The target was a DUF4440 domain-containing protein: METALEKHLYQLETKLLEGEVRKSATSLNELLADDFLEFSSTGKAYGKEHVLKRLPGEDDPGFLLDDFHCTPLSPESAMTSFRIYIQKTDKHSLRTSVWKRTDGKWQMTFHQGTMIGD

The starting antibody Fv, numbered sequentially along each chain, was: VH: QVQLVQSGAEVKKPGSSVKVSCKASGYNIRIYTMHWVRQAPGQGLEWMGEIFPKIDKTDYNQRFKGRVTITADESTSTAYMELSSLRSEDTAVYYCARLAYGDFDSSNIWGQGTLVTVSS VL: DIVMTQTPLSLSVTPGQPASISCRSSQSLLDDDGFTALHWYLQKPGQSPQLLIYEASNRASGVPDRFSGSGSGTDFTLKISRVEAEDVGVYYCMQDLQILITFGQGTKLEIK

Folding the sequences together gives this model.
């Protein structure tokens, strides 16, 4: 599926994986919704402010994204799915995000990763 | 200024319950996990449980499950920990804490602690 | 449960001398996003715990640079390059990799 929406959300997802963006509270604030929710692989729940405070201190893990797919849910919402390889941990995961458009801007409202078992 | 202010010391009899309050100021408690940790006299730190108020998600140390209840009231910006069926071994200082991490000075905040003494 | 083992359990140090505290976890503390879920706290006498080091090696705001953390996987070290009188108290390592948070037993640091 090669829609304009799919291309746009692919660009936003890859942007969130860039070290410079992940160190920028301004950039993260633009890409994450105020009601953002994330579930970790160990069952923890995090909001936007937690992400904004944690990511700037991170060493770049080396994310590689592939198998990207976008599923429109409504004119103003979509689900993305993709595979992530993390060079630092040598681990693969499947990821799901929900994006909503508010006032012409797409922001991530939800993210969850599932580790691919070996 | 971000701070956590806890209710005052309590003396309780075995078999009763105690409810400790933790009032947060300077941040939105809805979007941060609030933890409860206790410390018996002369002993180390022991995690009791947590609440993430946005989705009312609670998790408890299995050791205390069944006796501990953690709640939050967003309208008063206050978290609560209730420990029931008190025993002398529950004599401890009880802390609330926000354990988010980062390079900001308000990332990790502890309350002042509440001494609960259980004696007959 | 992830068991956190600290050594030594107590230290007596001459002012100005270095100190080193070891923490071992029963399993790797590297999370799925590449963060190390290992943190160091100091509890000064009569006070609440205060964060010193987060994610193995990052100093918390306001913590002097004589404190440093290192290690990965299951073995971690807190170092104080020159101990000062204000450093007395109990040092704890803590993991938050899983929902169940666990602490080491604590290391009491005293001035000789």
């Amino acid at each position: 599926m090669e829609t304009a929406l799919e291309k746009h959300l692919y660009q936003l997802e890859t942007k969130l994986l860039e070290g410079e963006v992940r160190k920028s509270a301004t950039s993260l604030n633009e890409l994450l919704a105020d009601d953002f929710l994330e579930f970790s692989s160990t069952g923890k729940a995090y909001g936007k402010e937690h992400v904004l405070k944690r990511l700037p201190g991170e060493d770049d893990p080396g994310f590689l994204l592939d198998d990207f797919h976008c599923t429109p849910l409504s004119p103003e919402s979509a689900m993305t799915s993709f595979r992530i390889y993390i060079q630092k941990t040598d681990k693969h995961s499947l990821r799901t995000s929900v994006w909503k458009r508010t006032d012409g801007k797409w922001q991530m409202t939800f993210h969850q990763g599932t580790m691919i078992g070996d | 200024q971000v701070q956590l202010v806890q209710s005052g010391a309590e003396v309780k009899k075995p078999g009763s319950s105690v409810k400790v309050s933790c009032k947060a100021s300077g941040y939105n408690i809805r979007i941060y996990t609030m933890h409860w940790v206790r410390q018996a006299p002369g002993q180390g730190l022991e995690w009791m449980g947590e609440i993430f108020p946005k989705i009312d998600k609670t998790d408890y140390n299995q050791r205390f499950k069944g006796r501990v209840t953690i709640t939050a009231d967003e309208s008063t910006s206050t978290a609560y920990m209730e420990l029931s069926s008190l025993r002398s071994e529950d004599t401890a200082v009880y802390y609330c804490a926000r354990l988010a991490y980062g390079d900001f000075d308000s990332s990790n905040i502890w309350g002042q602690g509440t001494l609960v003494t259980v004696s007959s | 449960d992830i068991v956190m083992t600290q050594t030594p359990l107590s230290l007596s140090v001459t002012p100005g001398q270095p100190a080193s505290i070891s923490c071992r976890s029963s399993q790797s503390l590297l999370d799925d996003d590449g963060f190390t879920a290992l943190h160091w706290y100091l509890q000064k006498p009569g006070q609440s715990p205060q964060l010193l080091i987060y994610e193995a090696s990052n100093r918390a705001s306001g913590v002097p640079d004589r404190f440093s953390g290192s290690g990965s996987g299951t073995d971690f070290t807190l170092k104080i390059s020159r101990v000062e009188a204000e450093d007395v108290g109990v040092y704890y390592c803590m993991q938050d990799l899983q929902i169940l948070i666990t602490f080491g037993q604590g290391t009491k640091l005293e001035i000789k």

All structures and all gains or losses in binding were predicted by computation, and none was checked by experiment.

The first mutant combined light-chain D32Y and G34D in CDR-L1 and was predicted to be harmful. Originally, D32 hydrogen-bonded to target S41, formed a salt bridge with K91 and lay against M115, while the G34 backbone bonded to target K88. The mutant could not be placed reliably, and neither mutation could be blamed alone. The starting design remained the current lead.

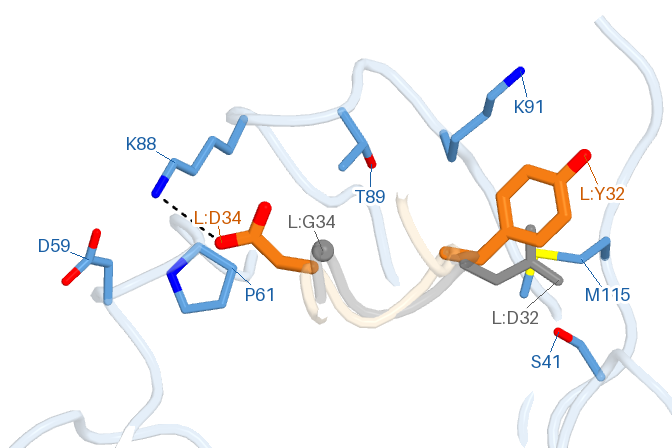
Light-chain D32Y and G34D near target S41, K88, K91 and M115, with old side chains gray, new ones orange and target residues blue. Throughout, dashed lines are the polar contacts of just the one model drawn; the discussion ignores those that don't recur across predictions.

Heavy-chain F52D, in CDR-H2, was predicted to be very harmful. The phenylalanine had rested on target strand residues L37, A45 and Y46. No dependable pose emerged for the mutant, but a small, charged aspartate was probably a poor substitute on this largely nonpolar patch.

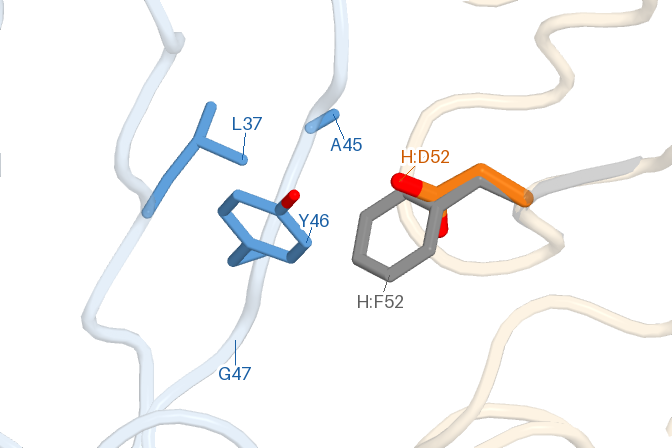
Heavy-chain F52D, overlaid on the earlier pose, with target L37, A45 and Y46.

For light-chain D33Y, in CDR-L1, the predicted effect was harmful. The aspartate had formed a salt bridge with target R95, despite lying near the like-charged E38. Tyrosine removed the charge needed for that bridge, a plausible cost, although its own contacts remained uncertain.

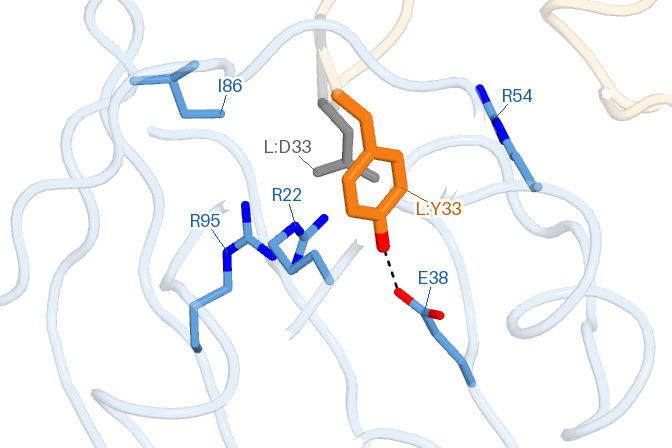
Light-chain D33Y with target R22, E38 and R95.

Pairing heavy-chain K57R, in CDR-H2, with light-chain D33Y was also predicted to be harmful. K57 had donated a hydrogen bond to the backbone of target G43. Arginine could in principle have done likewise, but no trustworthy pose was found, and it did not rescue D33Y.

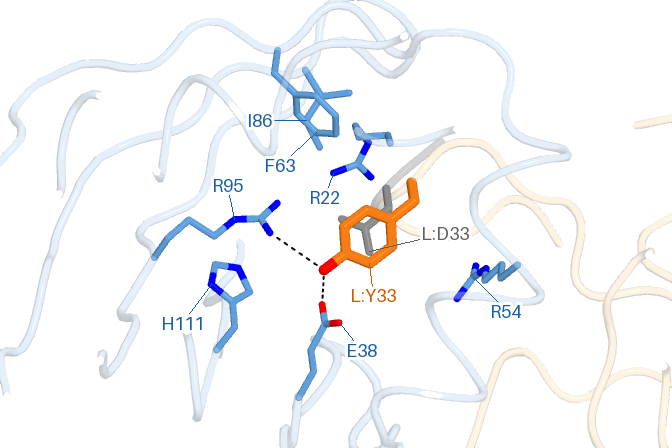
Light-chain D33Y amid target E38, R95 and H111.

Light-chain G34E with L97Q, in CDR-L3, was predicted to be strongly harmful. Both original residues had bonded through their backbones, to target K88 and T42 respectively. Replacing glycine may have strained its loop, but the uncertain pose and the paired mutations left the cause open.

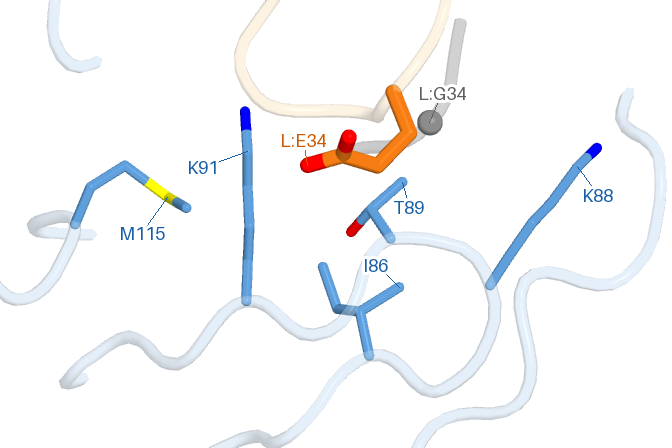
Light-chain G34E beside target K88, T89 and K91.

Light-chain D96Q, in CDR-L3, came out as harmful in the prediction. The D96 backbone had hydrogen-bonded to target K44. The mutant's placement was unresolved, but neutral glutamine may have given up a useful attraction to that lysine.

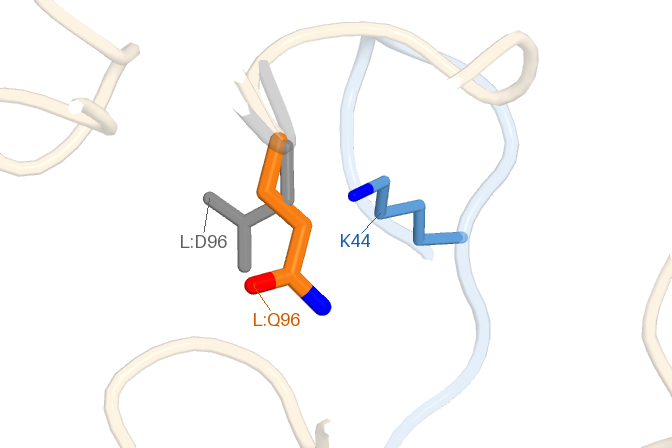
Light-chain D96Q beside target K44.

Together, heavy-chain I55N, in CDR-H2, and light-chain G34T were predicted to be very harmful. I55 had lain against target F39, and G34 had bonded to target K88. Without a reliable pose, lost hydrophobic contact and a distorted light-chain loop were both possible explanations.

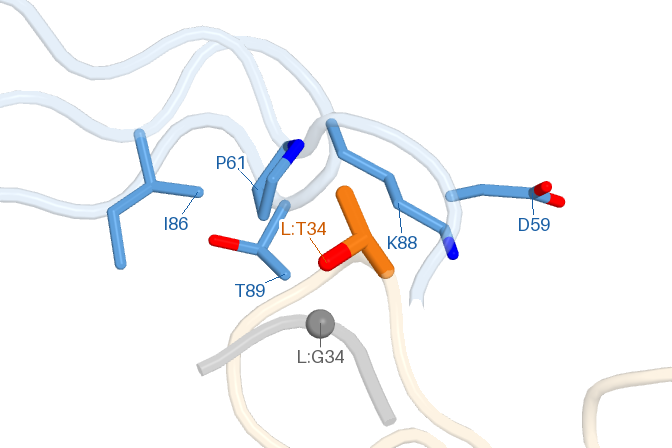
Light-chain G34T, overlaid on the earlier pose, with target I86, K88 and T89.

Heavy-chain D103K, in CDR-H3, with light-chain L97F was predicted to be helpful. D103 had only grazed target K53, whereas the lysine rested on target G57. F97 kept the backbone bond to target T42 and added packing against it. Elsewhere, heavy-chain I31, Y32 and I55 gained contact with target E49, K53 and L37 respectively. The fit seemed closer, though neither mutation could be credited alone. Both entered the current lead.

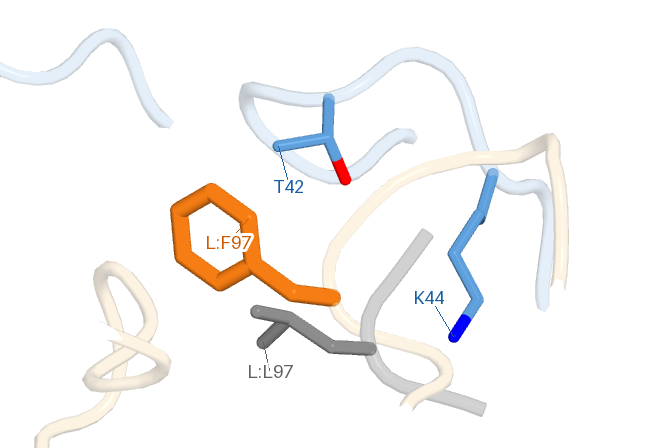
Light-chain L97F with target T42 and K44.

The next mutant added light-chain D32L and, in CDR-L3, I99V, a combination predicted to be helpful. Leucine gave up aspartate's hydrogen bonds to target S41 but kept the backbone bond to R95 and the packing on S41 and M115. It also reached target strand residues S93, G113 and T114, suggesting that this surface suited a nonpolar side chain. V99 touched target K44 as well as the original G43. Both mutations were carried forward.

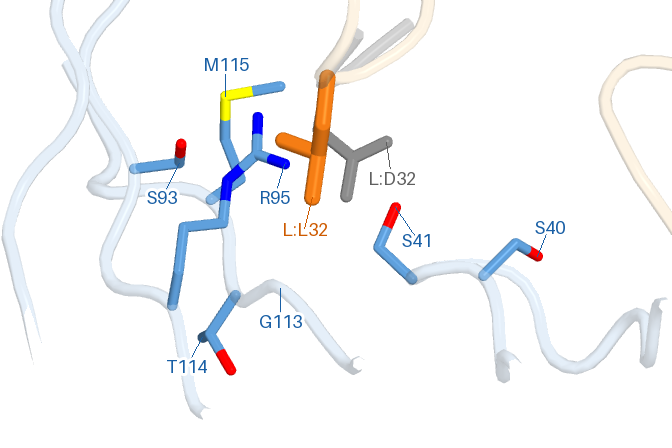
Light-chain D32L with target S41, S93, G113, T114 and M115.

Light-chain L32N with E55Y, in CDR-L2, was predicted to be harmful. Asparagine retained target M115 and the backbone bond to R95, but lost leucine's broader packing. Y55 leaned on target R54, which glutamate had scarcely reached in the current lead. The loss at position 32 may have outweighed this, although the effects were not separated.

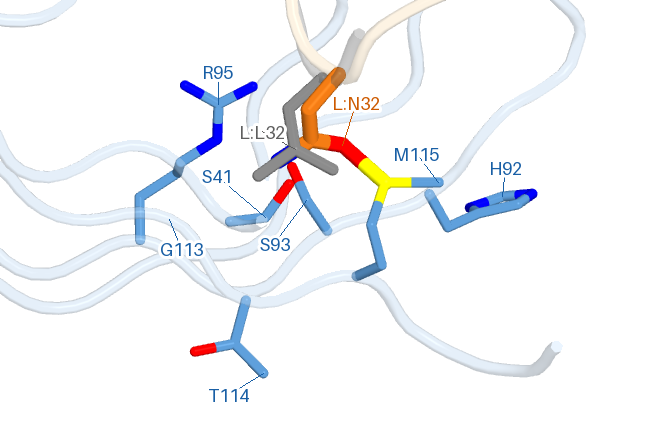
Light-chain L32N with target S41, R95 and M115.

Heavy-chain I31K, in CDR-H1, was predicted to be helpful on its own. Isoleucine had simply touched E49 on a target helix; lysine preserved that contact and added a salt bridge, the likely source of the gain. Nearby, heavy-chain K54 moved its hydrogen bond from the backbone of target D34 to that of D35, and heavy-chain I55 picked up target F39. K31 joined the current lead.

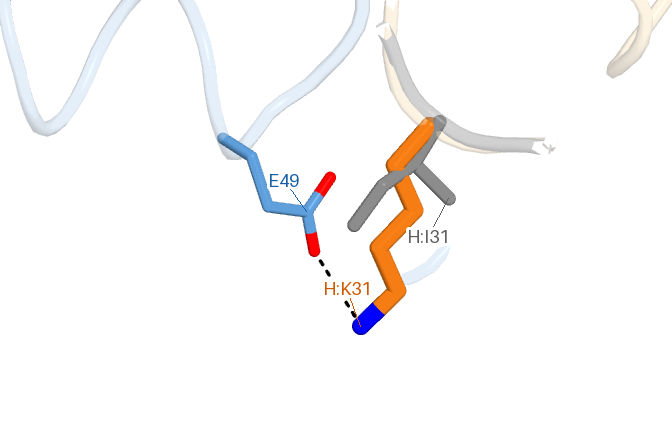
Heavy-chain I31K beside target E49.

On this background, light-chain D33Y was predicted to be very harmful. Tyrosine hydrogen-bonded to target E38 and lay against R95, removing both the like-charge pairing and the salt bridge. The bridge to R95 was apparently worth more than the new contacts and the relief of repulsion together.

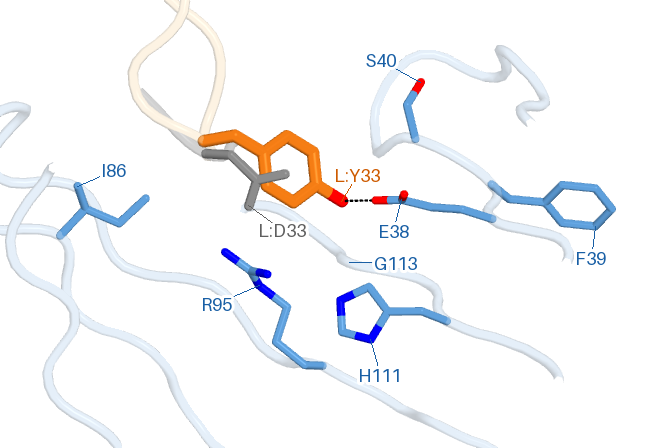
Light-chain D33Y with target E38, S40 and R95.

Combining light-chain D33Y with Q98A, in CDR-L3, was predicted to be harmful. In place of the R95 bridge, Y33 contacted target E38, S40 and H111 and hydrogen-bonded to R22 and the backbones of F39 and G113. Position 98 only brushed target T42 and K44 before and after. Light-chain D31 lost its bridge to target R54, while light-chain L32 and heavy-chain K103 lost some packing. The new contacts seemingly could not repay these losses.

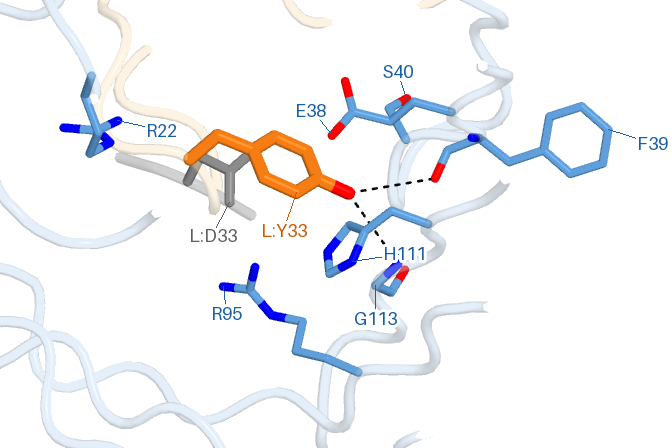
Light-chain D33Y among target R22, E38, F39, H111 and G113.

Light-chain L32D with D33Y was likewise harmful by prediction. D32 regained a hydrogen bond to target S41 but kept only M115 of leucine's packing partners. Y33 engaged target E38 and S40 instead of bridging to R95. Either exchange could have contributed.

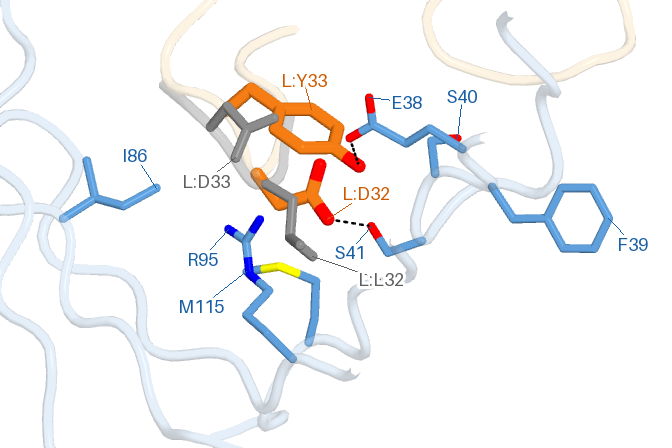
Light-chain L32D and D33Y with target E38, S41, R95 and M115.

Heavy-chain F104Y, in CDR-H3, with light-chain D33E was predicted to be harmless but brought no clear gain, so the current lead stood. Neither aromatic residue at 104 made lasting contact with the target. Glutamate stayed near target E38 and preserved the R95 bridge, suggesting that charge mattered more here than side-chain length.

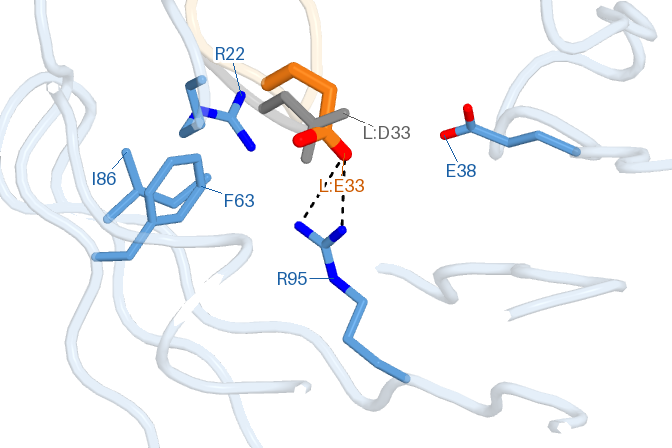
Light-chain D33E with target R22, E38 and R95.

For light-chain L32D with Q98S, the predicted effect was harmful. Aspartate again traded broad packing for hydrogen bonding to target S41, while serine, like glutamine, hardly reached target T42 and K44. Position 32 was therefore the likelier cause, and neither mutation was kept.

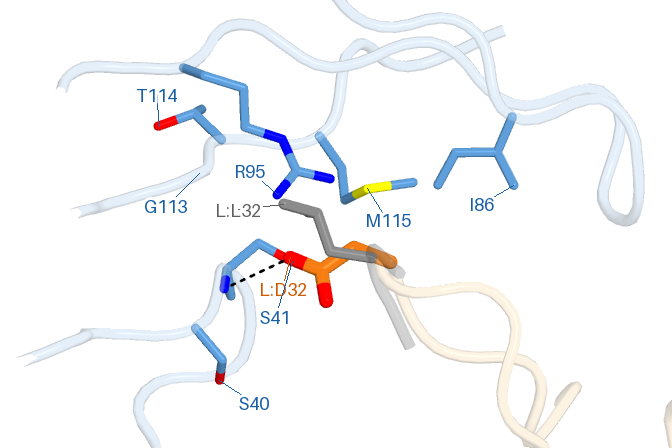
Light-chain L32D with target S41, G113, T114 and M115.

The best design carried heavy-chain I31K and D103K with light-chain D32L, L97F and I99V. Its interface was modelled with confidence, and it was predicted to be far better than the start: VH: QVQLVQSGAEVKKPGSSVKVSCKASGYNIRKYTMHWVRQAPGQGLEWMGEIFPKIDKTDYNQRFKGRVTITADESTSTAYMELSSLRSEDTAVYYCARLAYGKFDSSNIWGQGTLVTVSS VL: DIVMTQTPLSLSVTPGQPASISCRSSQSLLDLDGFTALHWYLQKPGQSPQLLIYEASNRASGVPDRFSGSGSGTDFTLKISRVEAEDVGVYYCMQDFQVLITFGQGTKLEIK

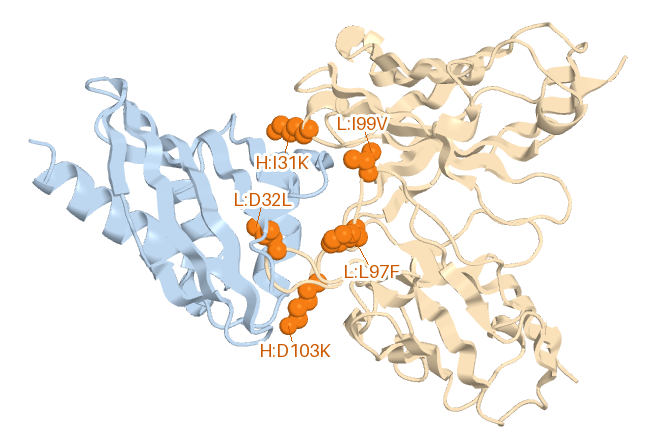
The final complex, with the target pale blue, the binder pale orange and side chains that differ from the start as orange spheres.

Overall, the predictions favored nonpolar side chains against the target's strands and adjoining loops. Heavy-chain F52 covered target A45 and Y46, heavy-chain I55 covered target L37 and F39, and light-chain L32 spread over target S41, S93 and G113 to M115. Light-chain F97 and V99 lay along target T42 to K44, although they, like light-chain L32 and heavy-chain K103, were introduced only in pairs.

They also favored complementary charges: lysine at heavy-chain 31 for target E49, and aspartate or glutamate at light-chain 33 for target R95. In the final model, light-chain D96 bridged to target K44, light-chain D31 and E55 to target R54, and heavy-chain D105 to target K53.

The predictions argued against aspartate at heavy-chain 52, glutamine at light-chain 96 and tyrosine at light-chain 33, even when that tyrosine made new hydrogen bonds. On the weaker evidence of paired mutations, they also disfavored small polar residues at light-chain 32 or heavy-chain 55, and each replacement tried for light-chain G34.